# Side-chain swaps in a minibinder against S-adenosylmethionine decarboxylase

The target, S-adenosylmethionine decarboxylase proenzyme from Pseudomonadota: MIPAELQHSGTHLVADLHGIARALLCDSDAIEALLRQAALAAGATIVYSHFHAFGPGQGVTGVVLLAESHISIHTWPETGFAALDIFMCGGAEPRRALGLIEAGLTPAASTVQELPRGYSVVGP

The starting minibinder, 80 residues long: GLKRKVEELLRRARRGEPLSVDEFVELSADLRAEMRRARERGDRRALRELERARSIFRKAFGLFMERVYGPAAAARYFAR

The predicted pose of the binder on its target:
């Protein structure tokens, strides 16, 4: 059980995933399933999700809305790249969601920034 | 090495033995790190072997996902 004042504090992970096989980045249904499962693994509660495929062989953009905030992704199959962000507050574990997404997409490289959100912080 | 670890993971997945998300997450990170190192040193043989290990990993992950989360998610990881 998370106190209400802690639910206004969160962690935002911003990840660039490179070297992903093209076929994995074109399939909006598979990406949606993976991100929904990542949210569940993190202990989050799914509210809604929507994923859009831009056409045959093209990328996917989508979002999973959570009681704890969201996960979003945008893919570029032509370069093997996915831009991912995971914002979670409360007791959810965004690093666990990231780990499962990385296991599913098997990128050759992953760059992650972690940003605290909603804390009383002055810079940086 | 990593190829043997992913082969063991696949055998466990096929036999229905207990598996955890953490095992896949840790091994995925190890594969990624080894591929980065092989690329940095220009070791094309190691990269080909690691690519085969990654393929085996995907098969094991697909079986795991099917068992835990249902067949729709797993089908994508068996496509290649």
């Amino acid at each position: 059980m998370i106190p209400a004042e802690l639910q206004h504090s969160g962690t935002h992970l911003v990840a660039d995933l490179h070297g992903i096989a093209r076929a994995l980045l074109c399939d909006s249904d598979a990406i949606e399933a993976l991100l929904r499962q990542a949210a569940l693994a993190a202990g989050a509660t799914i509210v809604y999700s929507h994923f859009h495929a831009f056409g045959p062989g093209q990328g996917v953009t989508g979002v999973v809305l959570l009681a704890e905030s969201h996960i979003s992704i945008h893919t570029w199959p032509e370069t093997g790249f996915a831009a991912l962000d995971i914002f979670m507050c409360g007791g959810a574990e965004p690093r666990r969601a990231l780990g499962l997404i990385e296991a599913g997409l098997t990128p050759a490289a992953s760059t992650v920034q972690e940003l605290p959100r909603g804390y009383s912080v002055v810079g940086p | 090495g990593l190829k043997r670890k992913v082969e063991e993971l696949l055998r466990r997945a096929r036999r229905g033995e207990p598996l955890s998300v953490d095992e896949f997450v840790e091994l995925s990170a190890d594969l990624r790190a080894e591929m980065r190192r092989a690329r940095e040193r220009g070791d094309r043989r190691a990269l080909r072997e690691l690519e085969r290990a990654r393929s085996i990993f995907r098969k094991a992950f697909g079986l795991f996902m099917e068992r835990v989360y249902g067949p729709a998610a797993a089908a994508r990881y068996f496509a290649r």

The site centred on a largely nonpolar helical surface formed by target G99, L100, A103 and G104, flanked by the charged R96 and E102. The target's T106 loop and the helix carrying Q37 extended it. The binder met this surface with its second, third and fourth helices.

All structures and outcomes here came from a prediction model, and real binding may differ. Each variant was compared with the reference, meaning the best design up to that point.

## F57G

Binder F57, on helix 3, rested against target A103 and T106. Swapping it for glycine yielded a looser predicted binder. The model could not place this variant reliably, so there were no new contacts to read. Glycine probably cost both nonpolar packing and helix stability.

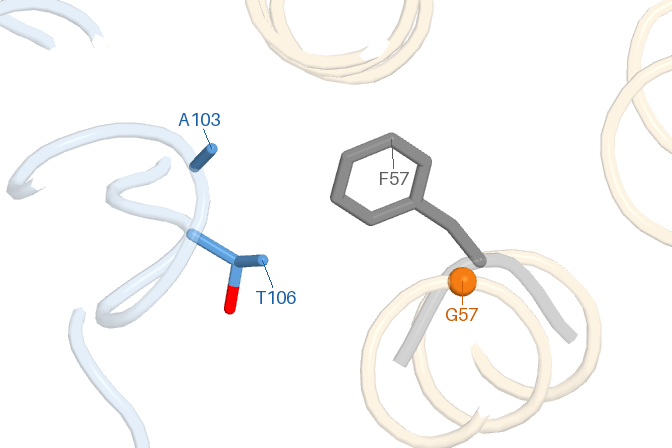
F57G beside target A103 and T106, with the old side chain in gray, the new residue in orange and target residues in blue. In every panel, a dashed line is a polar contact in that particular model; the text follows the consensus of the predictions, so the two can differ.

## F24L

Binder F24, on helix 2, only grazed target A103. Introducing F24L greatly increased predicted affinity, and the variant became the reference. Leucine made equally little contact, but binder V25 now reached target L100, while some contacts with the T106 loop were lost. The smaller side chain may have let helix 2 settle better.

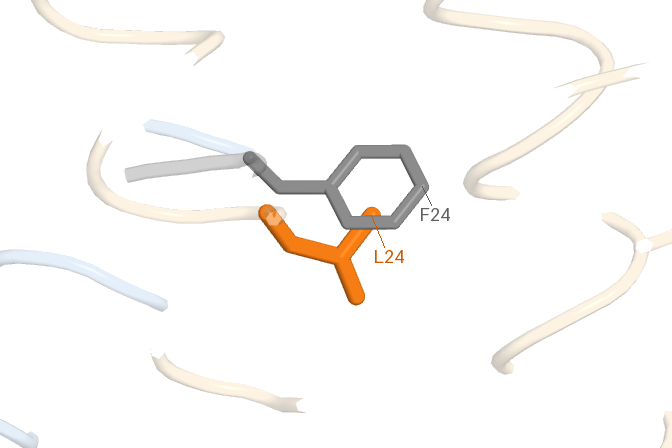
F24L, with no target residue near enough to be drawn.

## M65F

Binder M65, on helix 3, lay against target A33 and Q37. Relative to the reference, M65F was predicted to bind worse. The ring touched A33 and L34, and despite gains elsewhere, binder V21 and V25 lost target A41 and L100, respectively. A rigid ring may have shifted the binder where flexible methionine had adapted.

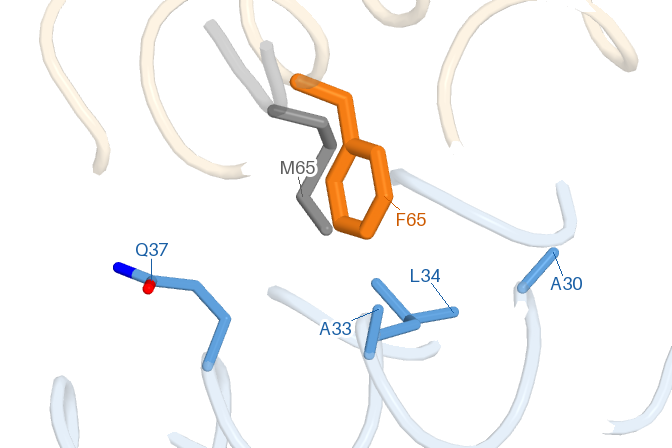
M65F among target A30, A33, L34 and Q37.

## D22Q

Binder D22, on helix 2, formed a salt bridge with target R96. If tested, D22Q would be expected to fall behind the reference. Glutamine hardly reached the arginine and no other contacts changed, which pointed to the lost charge pairing as the cause.

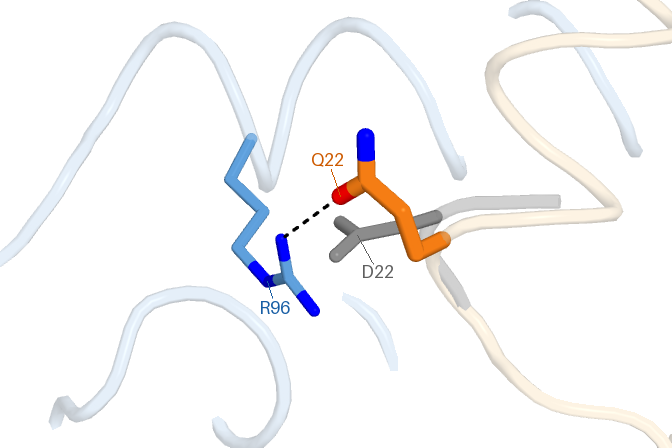
D22Q opposite target R96.

## R32H

Binder R32, on helix 2, leaned on target E102 and P107 and made a salt bridge with E102. The R32H variant's affinity was estimated to be far below the reference's. Histidine exchanged those contacts for one with target A109. The lost bridge need not have been the cause, since the ring itself may have fitted poorly beside the loop.

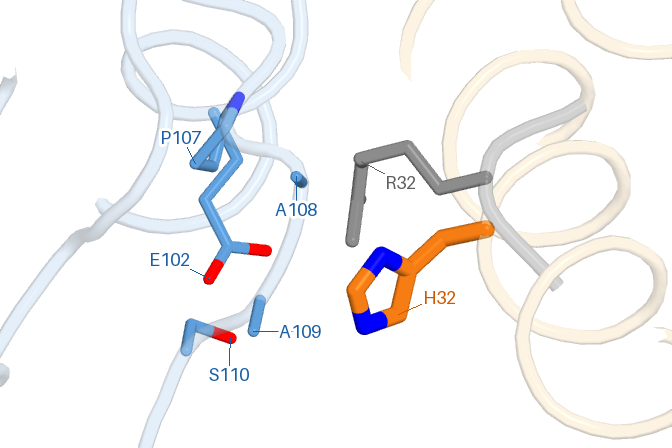
R32H near target E102, P107, A108, A109 and S110.

## F61R

Binder F61, on helix 3, sat among target L34, L100, A103 and G104. Arginine here yielded a far looser binder in the prediction, with no reliable placement on the target. The likely trouble was putting a charge, which needs water or polar partners, into the nonpolar centre of the site.

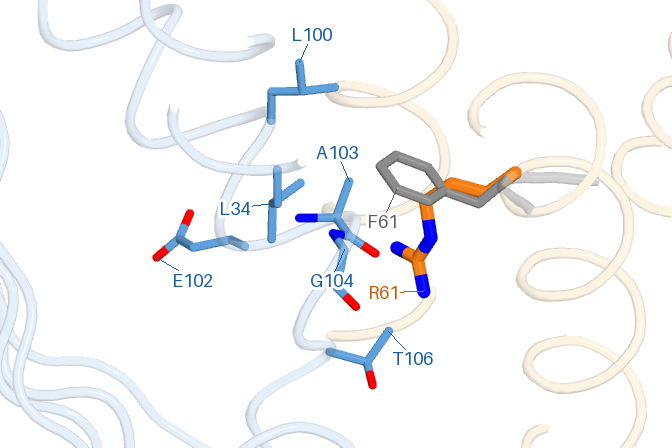
F61R laid onto the reference's pose, with target L34, L100, E102, A103, G104 and T106.

## R58W

Binder R58, on helix 3, lay along target T106 and hydrogen-bonded to it. Introducing R58W sharply decreased modelled affinity. Tryptophan touched target L24 and T106, but the hydrogen bond was gone. Extra nonpolar bulk apparently could not replace a flexible polar partner for the threonine.

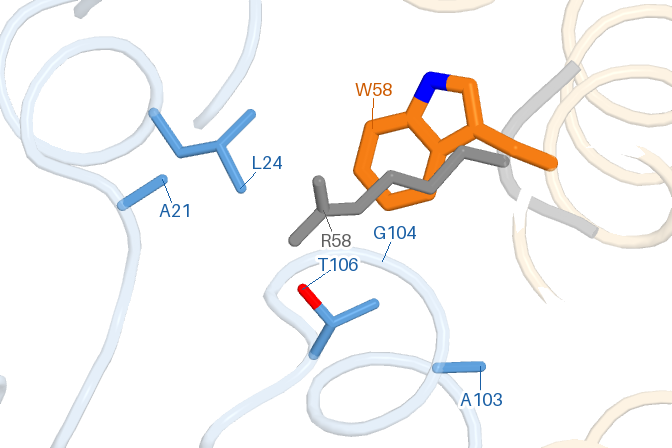
R58W with target A21, L24, A103, G104 and T106.

## R76P

Binder R76, on helix 4, made a salt bridge with target D29. R76P was predicted to bind far better than the reference and was carried forward, giving F24L+R76P. Proline nestled against target A23, L24, D27 and A30, and binder R54 regained a hydrogen bond to the target T106 backbone. The compact, rigid ring probably allowed a close fit worth more than an exposed ion pair.

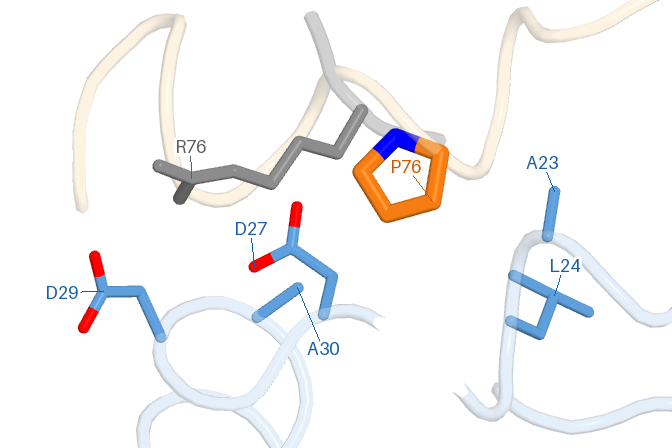
R76P beside target A23, L24, D27, D29 and A30.

## L24E

Binder L24 made only glancing contact with target A103. In a test, L24E would be expected to trail the reference by a wide margin. Glutamate merely brushed target L100 and A103, so the contacts explained little. Unlike leucine or phenylalanine, it may have left an unpaired charge in nonpolar surroundings.

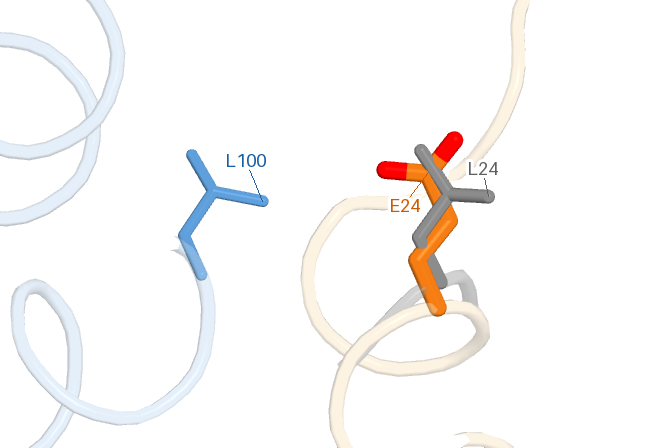
L24E near target L100.

## V21D

Binder V21, on helix 2, touched target A41 and L100. The V21D variant's estimated affinity was close to the reference's, and valine stayed. Aspartate kept A41, lost L100 and hydrogen-bonded to target Q37, so a polar gain plausibly offset a nonpolar loss.

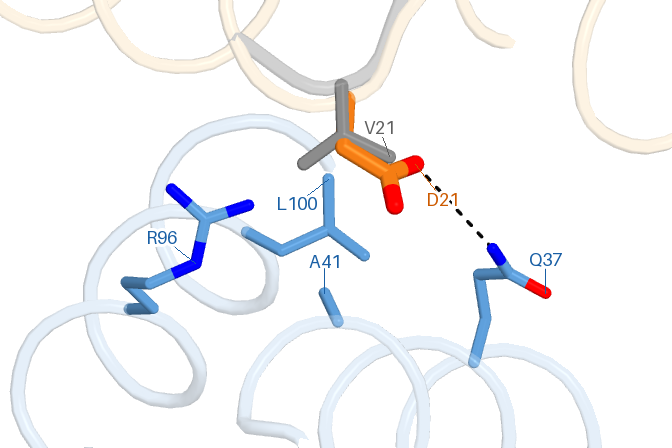
V21D with target Q37, A41, R96 and L100.

## R32D

Binder R32 still lay against target E102 and formed a salt bridge with it. R32D yielded a binder computed to be equivalent to the reference and was not kept. Aspartate put a negative charge near E102 with no evident penalty. The bridge therefore seemed dispensable, and the contacts did not explain why histidine had fared so much worse.

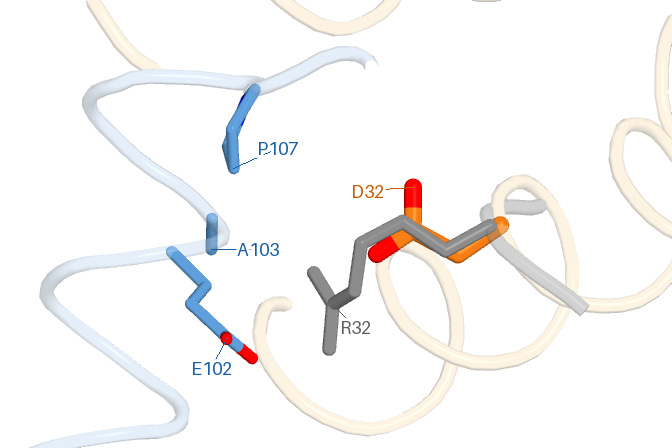
R32D near target E102, A103 and P107.

## Y69I

Binder Y69, on helix 3, covered target A33 and Q37 and hydrogen-bonded to Q37. Introducing Y69I lowered predicted affinity. Isoleucine kept only A33, and although other contacts formed, binder R54 and R58 lost target T106 and L24, respectively. The β-branched side chain may have disturbed the seating of helix 3.

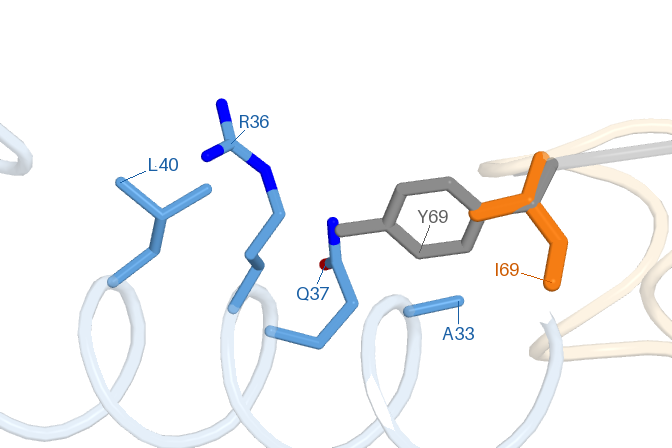
Y69I alongside target A33, R36, Q37 and L40.

## Y69A

The same tyrosine, with its contacts to target A33 and Q37, was next swapped for alanine. Y69A was predicted to bind better than the reference, which became F24L+R76P+Y69A. Alanine scarcely reached A33, while binder V68 met Q37 and R54 kept its hold on target T106.

The V68 contact had also appeared with isoleucine, so it could hardly explain the gain alone. More likely, a small, helix-favoring residue let its neighbours approach without upsetting the rest of the helix.

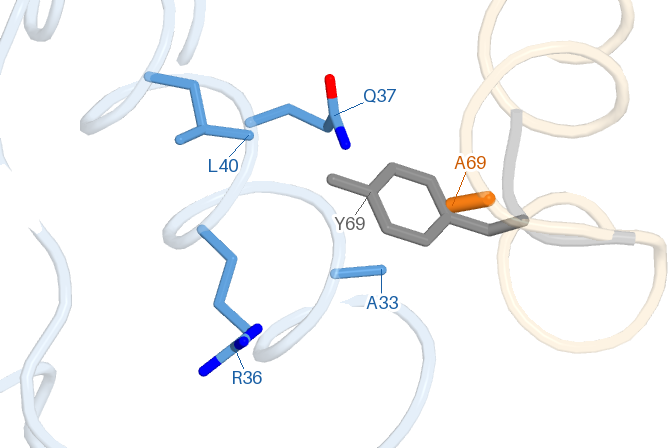
Y69A alongside target A33, R36, Q37 and L40.

## A79L

Binder A79, in the terminal loop, just skimmed target A23. If tested, A79L would be expected to come out level with the reference, so alanine remained. Leucine did make fuller contact with A23, but a small patch on a presumably mobile tail seemed to add little.

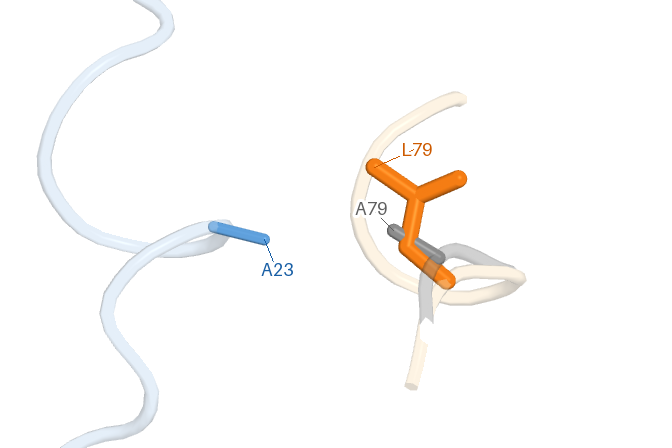
A79L next to target A23.

## F61L

Binder F61 still spanned target L34, L100, A103 and G104. The F61L variant's affinity was estimated to be lower than the reference's. Leucine retained only A103, and binder R54 lost target T106 as surrounding contacts rearranged. Being nonpolar was apparently not enough without the reach of the aromatic ring.

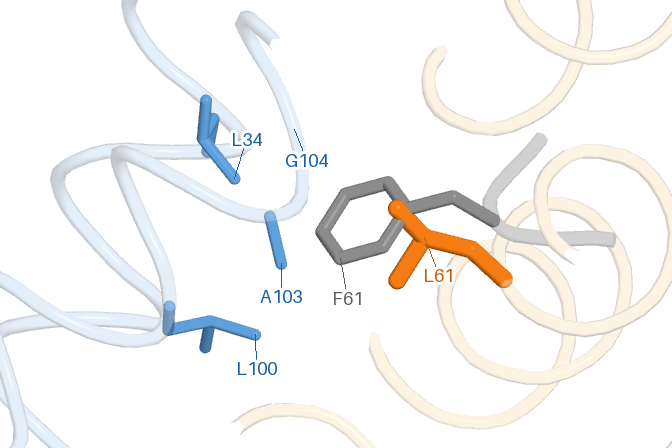
F61L among target L34, L100, A103 and G104.

## Y77N

Binder Y77, on helix 4, rested on target L24 and G104. Y77N yielded a looser modelled binder. Asparagine made no consistent contact with the target, and binder R54 lost its hydrogen bond to the target T106 backbone. The short polar side chain probably could not fill the space the ring had occupied.

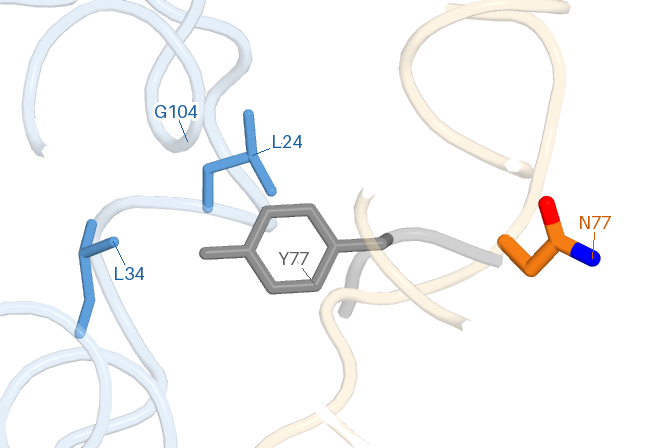
Y77N with target L24, L34 and G104.

## R39Y

Binder R39, on helix 2, was only just within reach of target A108. Introducing R39Y left predicted affinity essentially unchanged, and the swap was not retained. Tyrosine found no lasting partner, suggesting that this position lay outside the working interface.

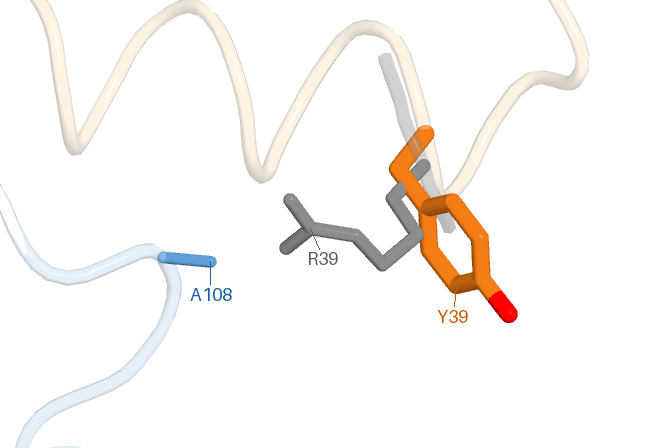
R39Y near target A108.

## A75V

Binder A75, on helix 4, lightly touched target D27. A75V was predicted to bind about as well as the reference, which stood. Valine's contact was just as marginal, so its added bulk probably went unused.

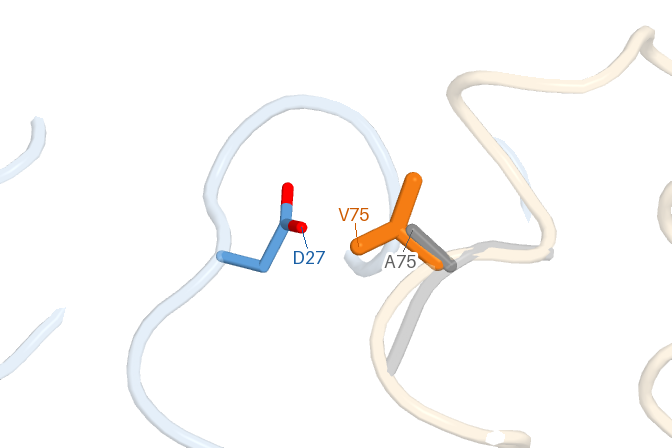
A75V near target D27.

## F61R on F24L+R76P+Y69A

Binder F61, in contact with target L34, L100, A103 and G104, was again swapped for arginine. If tested, this variant would be expected to finish far behind the reference. This time arginine was placed against G104, hydrogen-bonding to its backbone and to target T106, but it gave up L34, L100 and A103. Those polar bonds apparently could not repay the lost central packing.

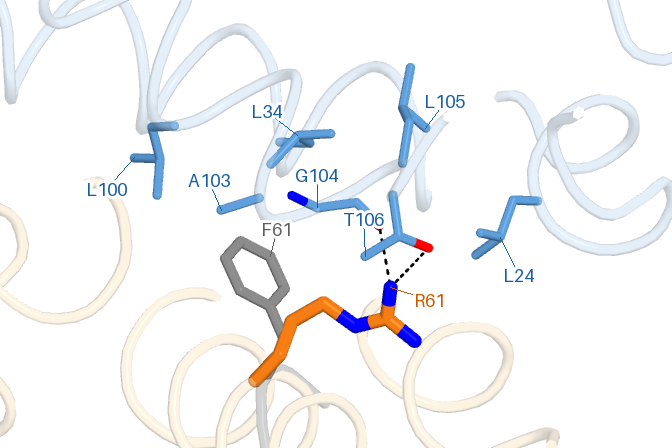
F61R with target L24, L34, L100, A103, G104, L105 and T106.

## What this target wants from a binder

The best design was F24L+R76P+Y69A, predicted to bind far better than the start, with a confidently modelled interface.

Its sequence: GLKRKVEELLRRARRGEPLSVDELVELSADLRAEMRRARERGDRRALRELERARSIFRKAFGLFMERVAGPAAAAPYFAR

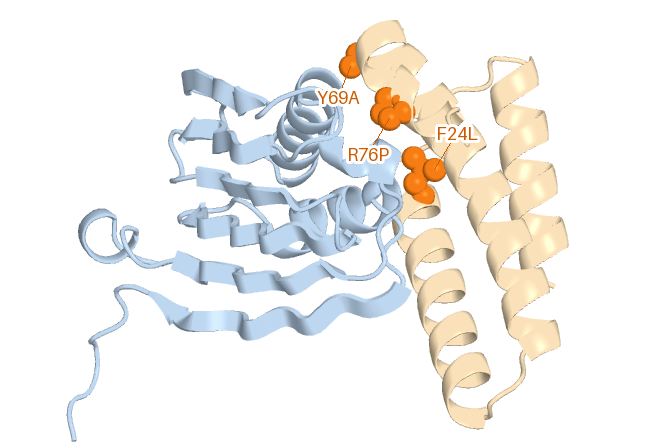
The final complex, with the target in pale blue, the binder in pale orange and side chains that differ from the start as orange spheres.

The predictions favored an aromatic centre: binder F61 over target L34, L100, A103 and G104, supported by binder F57 and Y77. Around it they preferred a flexible methionine at binder 65, an acid at 22 facing target R96, and arginine at 58 hydrogen-bonding to target T106. Binder V25, S28, R54 and V68 also made contacts but were never varied.

The predicted gains all came from smaller side chains: nonpolar leucine at binder 24, compact proline at 76 and alanine at 69. Binder 21 and 32 tolerated aspartate, while bulkier residues at 39, 75 and 79 brought no benefit.

The predictions argued against glutamate at binder 24, arginine at 61, and shrinking the aromatics at 57, 61 or 77. They also disfavored neutralizing binder 22, placing isoleucine at 69, and introducing the rings tried at 32, 58 and 65.